# Design review: a minibinder against DUF4303

The binder covers a helical surface of DUF4303 from Planctomycetia, where tryptophans lie beside a glycine and are bordered by arginines, a histidine and a glutamate. Every structure here is predicted, and binding outcomes are computed from the modelled interfaces rather than measured.

Target sequence: MTRSDFATTLRAAVVEAMRRFREYSPAESPYALAVILGQCGNYLGHAIASEEGLRRVAAGYAAKGYRYQCEEWEQIDQLERLATWLRWSNPDDGWRYGDFPDSSGVVAALAELVGTGEFGEDANHLEEFATIVLADLHSDPDWQCLTRGHRVYVGVTHGSDPRNFLRTASRANTHDVARDLWGEYWQGDELRNRILSPYRKR

Starting binder: MSEILSEEEREELLEAAEEYFDEFMEERGAKNQKELIEVMFDVHDAVKEEYPGVTSSNVFEAVWDVYEEKLEELEQ

Computed backbone of the complex, before any changes:
């Protein structure tokens, strides 16, 4: 079945993407993986977020002069406040993007699935199917091994709007894990209005 | 602003969240969890707009509690 072929191939490709990440960045702590899916199935890729990547981006913002607004007497960890703000603000800020290699077969499997016309003009159905495939990752022994000791949120997205990831992640992870993800998002969002940019007020 | 709510303040947020949930559900419904999550997003925005001095985390706790009740009802 074309659905079954895509599901099997996508799961294996995502596991392999995490395996490569752990091999190339063995000291990093992954906390999220997104499948990047074009709305018409015209693109398929992935992005992996790590705690170290997040803090490198936060350090870059700090070096440019961004800071969390606080009183001088407050002992605020500036790097951690910036990291909290940036964590779910924009995947382009520190996520490691990658394509799936042709040898994985997942792009070809997607093209064949789209070619059936089964999902038609409703991009939401394709996204929903991919989300269900990602939900099954948590039962995959290779995935469990690669993510042992880390909470890795999974989801599908088609853009830089973090709410796209949160919507699918609410269904691709367990209920308790999804609640924690939303809590992290709103914690960071609350800080947004307290971030001072060096480029404003010119 | 305070990050710790009194019981009365928390009850007020829960009532507001439930009222917005009921309103949006009457207007457009939700047949499954995905659609219910979209309603939850809009409820959060509405409650935050009504109570802008309340932190997003406190609004979320109230809205999520109502969402869980609605999800349980939907799945029965």
């Amino acid at each position: 079945m074309t659905r079954s072929d895509f599901a099997t191939t996508l799961r294996a490709a995502v596991v392999e993407a995490m395996r490569r990440f752990r091999e190339y960045s063995p000291a990093e702590s992954p906390y999220a993986l997104a499948v990047i899916l074009g709305q018409c199935g015209n693109y398929l890729g992935h992005a992996i977020a790590s705690e170290e990547g997040l803090r490198r981006v936060a350090a870059g913002y700090a070096a440019k002069g961004y800071r969390y607004q606080c009183e001088e007497w407050e002992q605020i960890d500036q790097l951690e406040r910036l990291a909290t703000w940036l964590r779910w603000s924009n995947p382009d800020d520190g996520w490691r993007y990658g394509d799936f290699p042709d040898s994985s077969g997942v792009v070809a499997a997607l093209a064949e699935l789209v070619g059936t016309g089964e999902f038609g003009e409703d991009a939401n159905h394709l996204e929903e199917f991919a989300t269900i495939v990602l939900a099954d990752l948590h039962s995959d022994p290779d995935w469990q091994c690669l993510t042992r000791g880390h909470r890795v949120y999974v989801g599908v997205t088609h853009g830089s709007d973090p709410r796209n990831f949160l919507r699918t992640a609410s269904r691709a992870n367990t209920h308790d894990v999804a609640r924690d993800l939303w809590g992290e998002y709103w914690q960071g969002d609350e800080l947004r209005n307290r971030i001072l940019s060096p480029y404003r007020k010119r | 602003m305070s990050e710790i709510l009194s019981e009365e303040e928390r009850e007020e947020l829960l009532e507001a969240a439930e009222e917005y949930f009921d309103e949006f559900m009457e207007e457009r419904g939700a047949k499954n969890q995905k659609e219910l999550i979209e309603v939850m997003f809009d409820v959060h925005d509405a409650v935050k707009e009504e109570y802008p001095g309340v932190t997003s985390s406190n609004v979320f706790e109230a809205v999520w509690d109502v969402y869980e009740e609605k999800l349980e009802e939907l799945e029965q």

The 76-residue binder meets this surface with helices 2 and 3. Its Met40, Phe41, His44, Phe60 and Trp64 gather around target Trp182 and Trp186, while its Glu38, Asp45 and Lys48 form salt bridges with target Arg167, Arg163 and Glu190, respectively. All residues numbered above 100 belong to the target. Each candidate is made from the reference, the best design so far, which at first is the starting binder.

## S57Q

S57Q, compared with the reference, is predicted to leave affinity about the same. Ser57 on helix 3 only grazes target Gln187. The longer glutamine also reaches Gly183 and Trp186, but all its contacts remain faint, which may explain the lack of effect. The reference is unchanged.

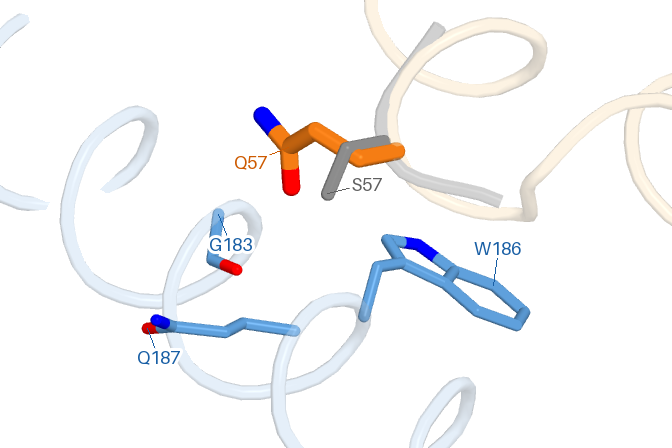
S57Q beside target Gly183, Trp186 and Gln187, with the old side chain gray, the new one orange and target residues blue. Dashes in these pictures mark polar contacts in a single prediction; the text goes by what most predictions agree on, which may be fewer bonds.

## M40H + E61W

When you put M40H + E61W into the binder, predicted affinity falls sharply. In the reference, Met40 on helix 2 rests against target Trp182, and Glu61 on helix 3 brushes Arg179. The candidate cannot be placed reliably on the target, so contacts cannot show which mutation does the damage. Neither is kept.

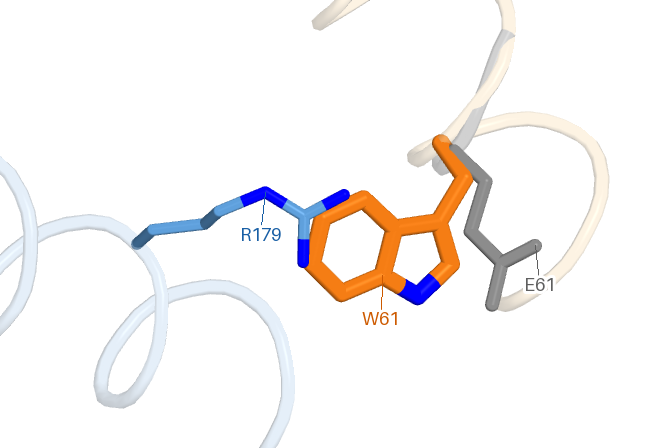
E61W near target Arg179, with the candidate laid onto the earlier design's pose.

## F60S + W64E

F60S + W64E may render the binder far less potent than the reference, by the prediction. Both rings on helix 3 lie against target Arg179 and Trp182, with Phe60 also covering Gly183 and Trp186, and Trp64 reaching His175. With serine and glutamate, no dependable binding arrangement emerges. Removing so much nonpolar surface at once is a plausible cause, and the pair is dropped.

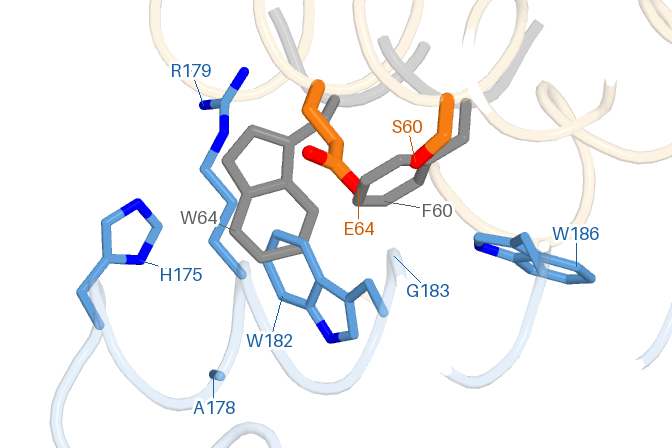
F60S + W64E with target His175, Arg179, Trp182 and Trp186.

## Q33M + E68L

Q33M + E68L is predicted to reduce affinity relative to the reference. Gln33 on helix 2 leans on target Arg171, whereas methionine lies against His175. Glu68 on helix 3 touches and hydrogen-bonds to that histidine, but leucine finds no steady partner. Binder Ser56 also loses its backbone hydrogen bond to Glu190, and Trp64 leaves Trp182, suggesting a disturbance that spreads along the interface. The reference stands.

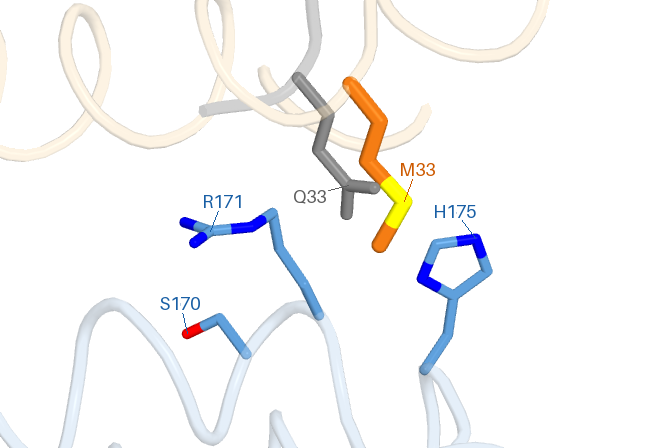
Q33M with target Ser170, Arg171 and His175.

## H44V + W64T

With H44V + W64T in the binder, computed affinity falls. Valine on helix 2 keeps the contact of His44 with target Trp186, but Thr64 retains only Arg179, giving up His175 and Trp182. Nearby, binder Tyr67 meets Trp182 as Phe41 leaves it, Lys48 switches from Glu190 to Asp189, and Asp65 pairs with Arg179. These adjustments may not make up for the missing indole, though valine could also contribute. Neither mutation is kept.

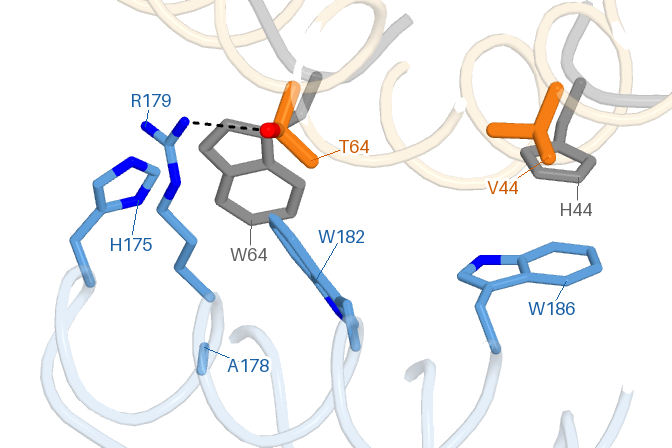
H44V + W64T with target His175, Arg179, Trp182 and Trp186.

## Q33Y + E68L

The prediction suggests that Q33Y + E68L makes a less potent binder than the reference. Tyr33 stays against target Arg171 and Leu68 touches His175, but a leucine side chain cannot hydrogen-bond. The salt bridge from binder Lys48 and a hydrogen bond from Ser56, both to Glu190, also disappear. Both candidates containing E68L are set aside, which hints that the glutamate matters without isolating it.

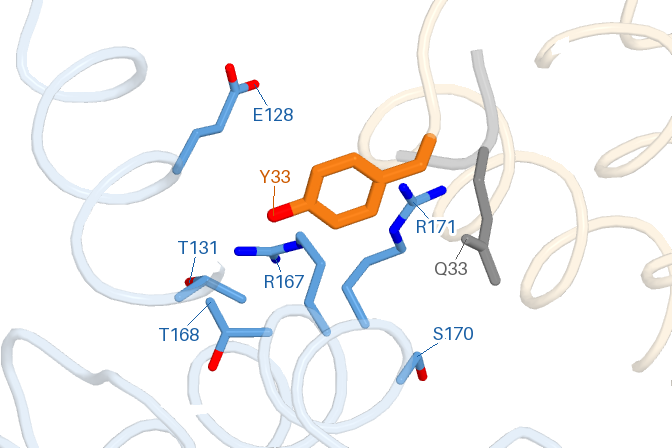
Q33Y with target Arg167, Ser170 and Arg171.

## E38D + F60A

E38D + F60A, compared with the reference, is predicted to enhance affinity greatly. Asp38 on helix 2 keeps the salt bridge to target Arg167, though without the packing of the longer glutamate. Ala60 gives up most of the ring's contacts, still touches Trp186 and makes a backbone hydrogen bond to Trp182. Elsewhere, binder Ile37 gains Arg167, Phe41 gains Leu166, and Asp65 pairs with Arg179.

A small residue at position 60 may let the helices settle closer to the target, so a well-connected ring is not necessarily a helpful one. The credit cannot be divided between the mutations, and both enter the new reference.

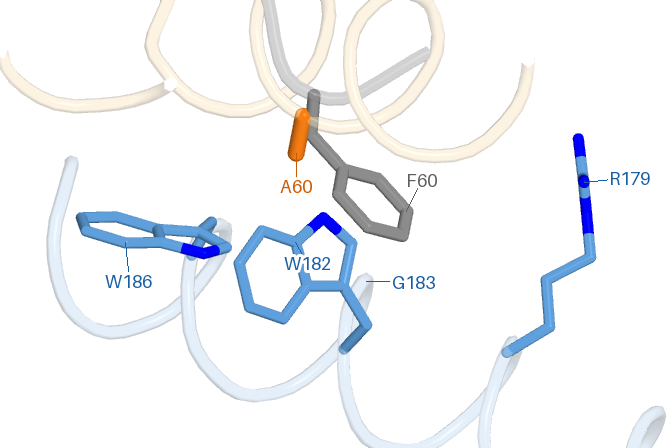
F60A with target Arg179, Trp182, Gly183 and Trp186.

## E61Y

When you put E61Y into the binder, predicted affinity rises. Glu61 hardly reaches target Arg179, whereas tyrosine lies against both Arg179 and Gly183. Glycine leaves the helix backbone exposed, and a flat ring probably suits that patch and the neighbouring arginine's long side chain. Binder Ser57 gains a hydrogen bond to the Gly183 backbone and Trp64 reaches Ser170, although the Asp45 salt bridge and Ala60 hydrogen bond are lost. E61Y is carried forward.

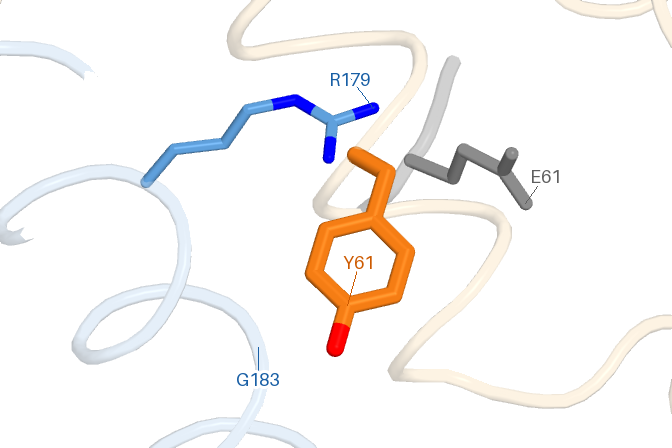
E61Y with target Arg179 and Gly183.

## M40W

M40W is expected to render the binder far less potent than the reference. Met40 sits against target Trp182, and with tryptophan in its place the model finds no trustworthy placement for the binder. A rigid indole is probably too bulky for a space that accepts a flexible chain. The mutation is dropped.

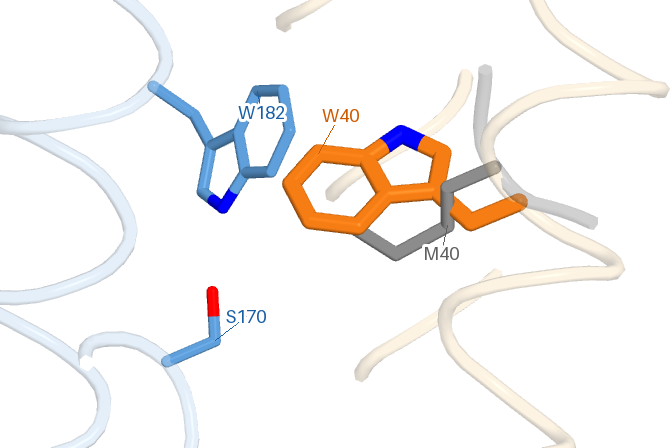
M40W with target Ser170 and Trp182.

## M40Q + S57Q

M40Q + S57Q is predicted to enhance affinity over the reference. Gln40, close to methionine in size, stays against target Trp182. Gln57 trades the serine's hydrogen bond to the Gly183 backbone for packing against Gly183 and Gln187. Binder Glu75 pairs with Arg171 and Glu68 again rests on His175, while Ile37 and Phe41 shed some contacts.

S57Q alone is neutral in the starting binder, but its surroundings now differ, so either mutation or both could supply the gain. This candidate becomes the reference.

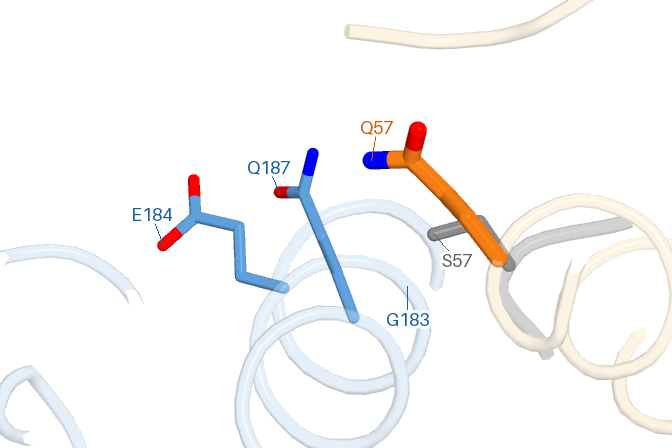
S57Q with target Gly183, Glu184 and Gln187.

## Y61D

With Y61D in the binder, modelled affinity falls steeply. Aspartate forms a salt bridge with target Arg179 but loses the ring's packing there and on Gly183. Binder Gln57, Trp64 and Glu75 also lose contacts. Covering this patch appears to matter more than matching the arginine's charge, and Tyr61 stays.

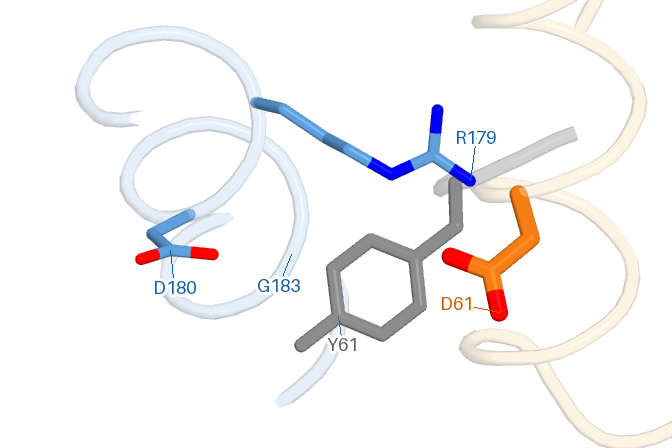
Y61D with target Arg179, Asp180 and Gly183.

## Q57H

Q57H may leave the binder less potent than the reference, according to the prediction. Histidine keeps the contact with target Gly183 but not with Gln187. Like the original serine, it may be less able to span the two than a flexible glutamine, which is retained.

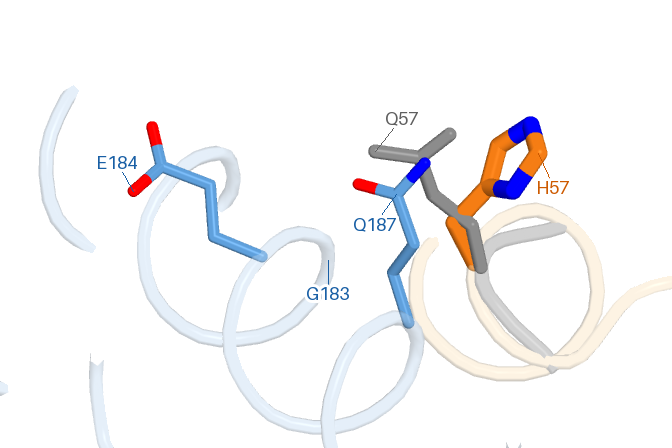
Q57H with target Gly183, Glu184 and Gln187.

## D45F + Y61Q

D45F + Y61Q, compared with the reference, is predicted to reduce affinity greatly. On helix 2, Phe45 rests against target Trp186, which Asp45 only skims. Gln61 keeps Arg179 but uncovers Gly183. The result fits the idea that position 61 needs its ring, although harm from Phe45 cannot be excluded. The pair is dropped.

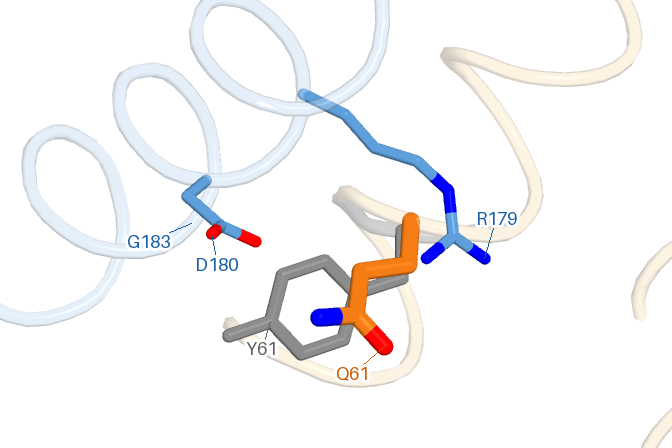
Y61Q with target Arg179, Asp180 and Gly183.

## S56W

When you put S56W into the binder, predicted affinity drops sharply. Ser56 on helix 3 nestles against target Trp186 and Glu190, with its backbone hydrogen-bonded to the glutamate. The candidate binds in a different pose, where Trp56 meets Ala135, Asn173 and Thr174. These contacts probably reflect a binder displaced by a side chain too large for the site. Ser56 stays.

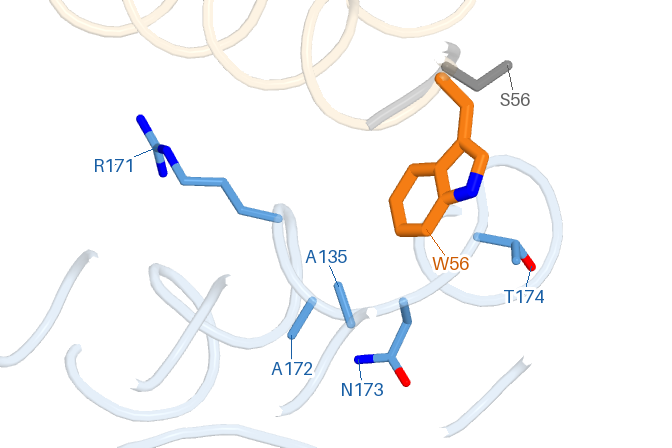
S56W near target Ala135, Asn173 and Thr174, with the old binder laid onto the new pose.

## F41I

F41I is expected to make the binder less potent than the reference. Phe41 on helix 2 spans target Arg163, Leu166, Trp182, Tyr185 and Trp186. Isoleucine keeps Arg163 and Trp182 and adds Arg167, but misses the rest, and binder Lys34 loses its hydrogen bond to Asn124. Hydrophobicity alone seems insufficient without the ring's reach and flat face, so Phe41 is retained.

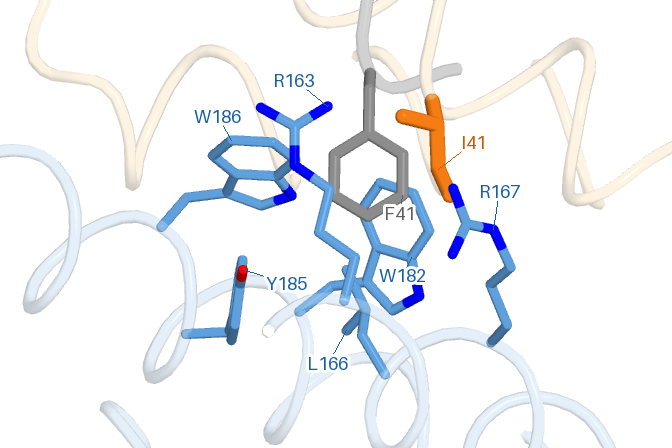
F41I with target Arg163, Leu166, Arg167, Trp182, Tyr185 and Trp186.

## Q40K + H44Y

Q40K + H44Y is predicted to cut affinity far below that of the reference. Lys40 still touches target Trp182, and Tyr44 adds Trp182 to the histidine's contact with Trp186. Binder Phe41 and Ala60 gain contacts, while Ile37, Trp64 and Glu75 lose some. This exchange does not explain so large a loss, though burying a lysine near an arginine-rich surface or crowding the tryptophans might. Neither mutation is kept.

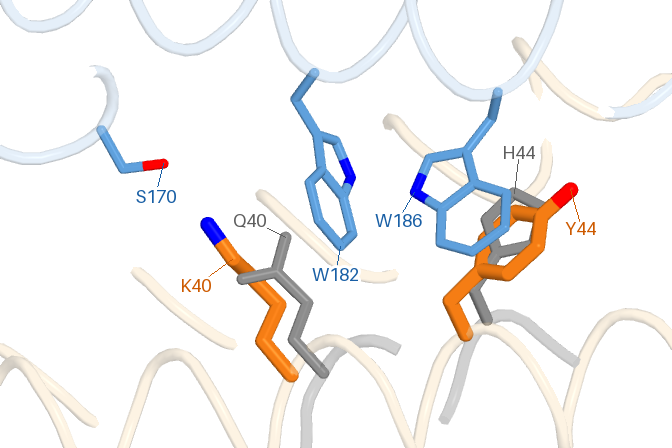
Q40K + H44Y with target Ser170, Trp182 and Trp186.

## H44W + S56L

With H44W + S56L in the binder, computed affinity falls heavily. His44 and Ser56 both sit against target Trp186 in the reference, and enlarging them together leaves the binder without a reliable position. Crowding is a reasonable inference, in line with S56W, but the two effects cannot be separated. The reference stands.

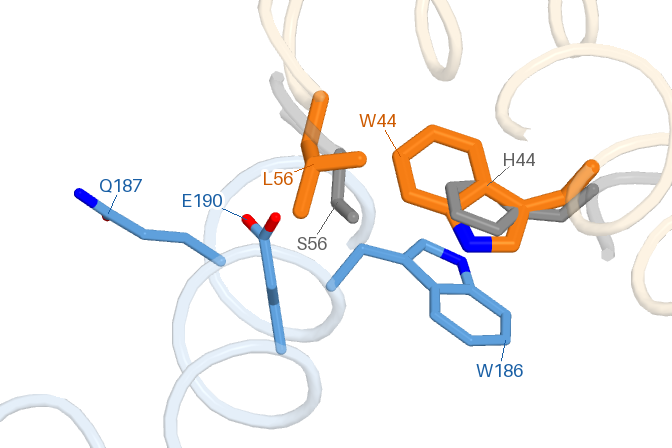
H44W + S56L with target Trp186, Gln187 and Glu190.

## E38D + M40Q + S57Q + F60A + E61Y

The best design overall carries these five mutations. Its interface is modelled with confidence, and it is predicted to bind far better than the starting binder.

Final binder: MSEILSEEEREELLEAAEEYFDEFMEERGAKNQKELIDVQFDVHDAVKEEYPGVTSQNVAYAVWDVYEEKLEELEQ

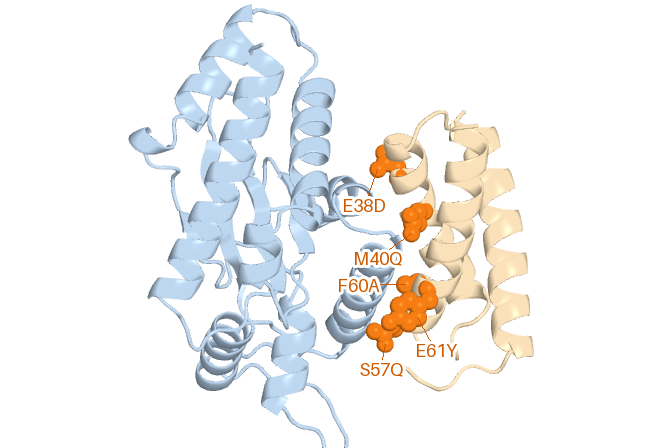
The whole final complex, with the target pale blue, the binder pale orange and the side chains that differ from the start as orange spheres.

## What this target wants from a binder

The predictions favor a close fit around target Trp182 and Trp186, with large and small side chains in particular places. On the binder, aromatic Phe41 reaches across to Leu166 and Tyr185, and Tyr61 covers Arg179 and Gly183. Single mutations support both choices, whereas the evidence for Trp64 and His44 comes only from pairs. Ser56 appears to need its small size, and Ala60 is favored in combination with Asp38. Flexible, neutral glutamines at positions 40 and 57 are favored together.

Around this core, the favored design matches the target's polar rim: Asp38 with Arg167, Asp65 with Arg179, Glu75 with Arg171, Lys48 with Glu190, and Glu68 with His175. None of these pairings is tested alone.

The predictions argue against tryptophan at binder positions 40 or 56, isoleucine at 41, histidine at 57, and trading the ring at 61 for a salt bridge. Less directly, they also disfavor leucine at 68, lysine at 40, a larger ring at 44, and removing the indole at 64.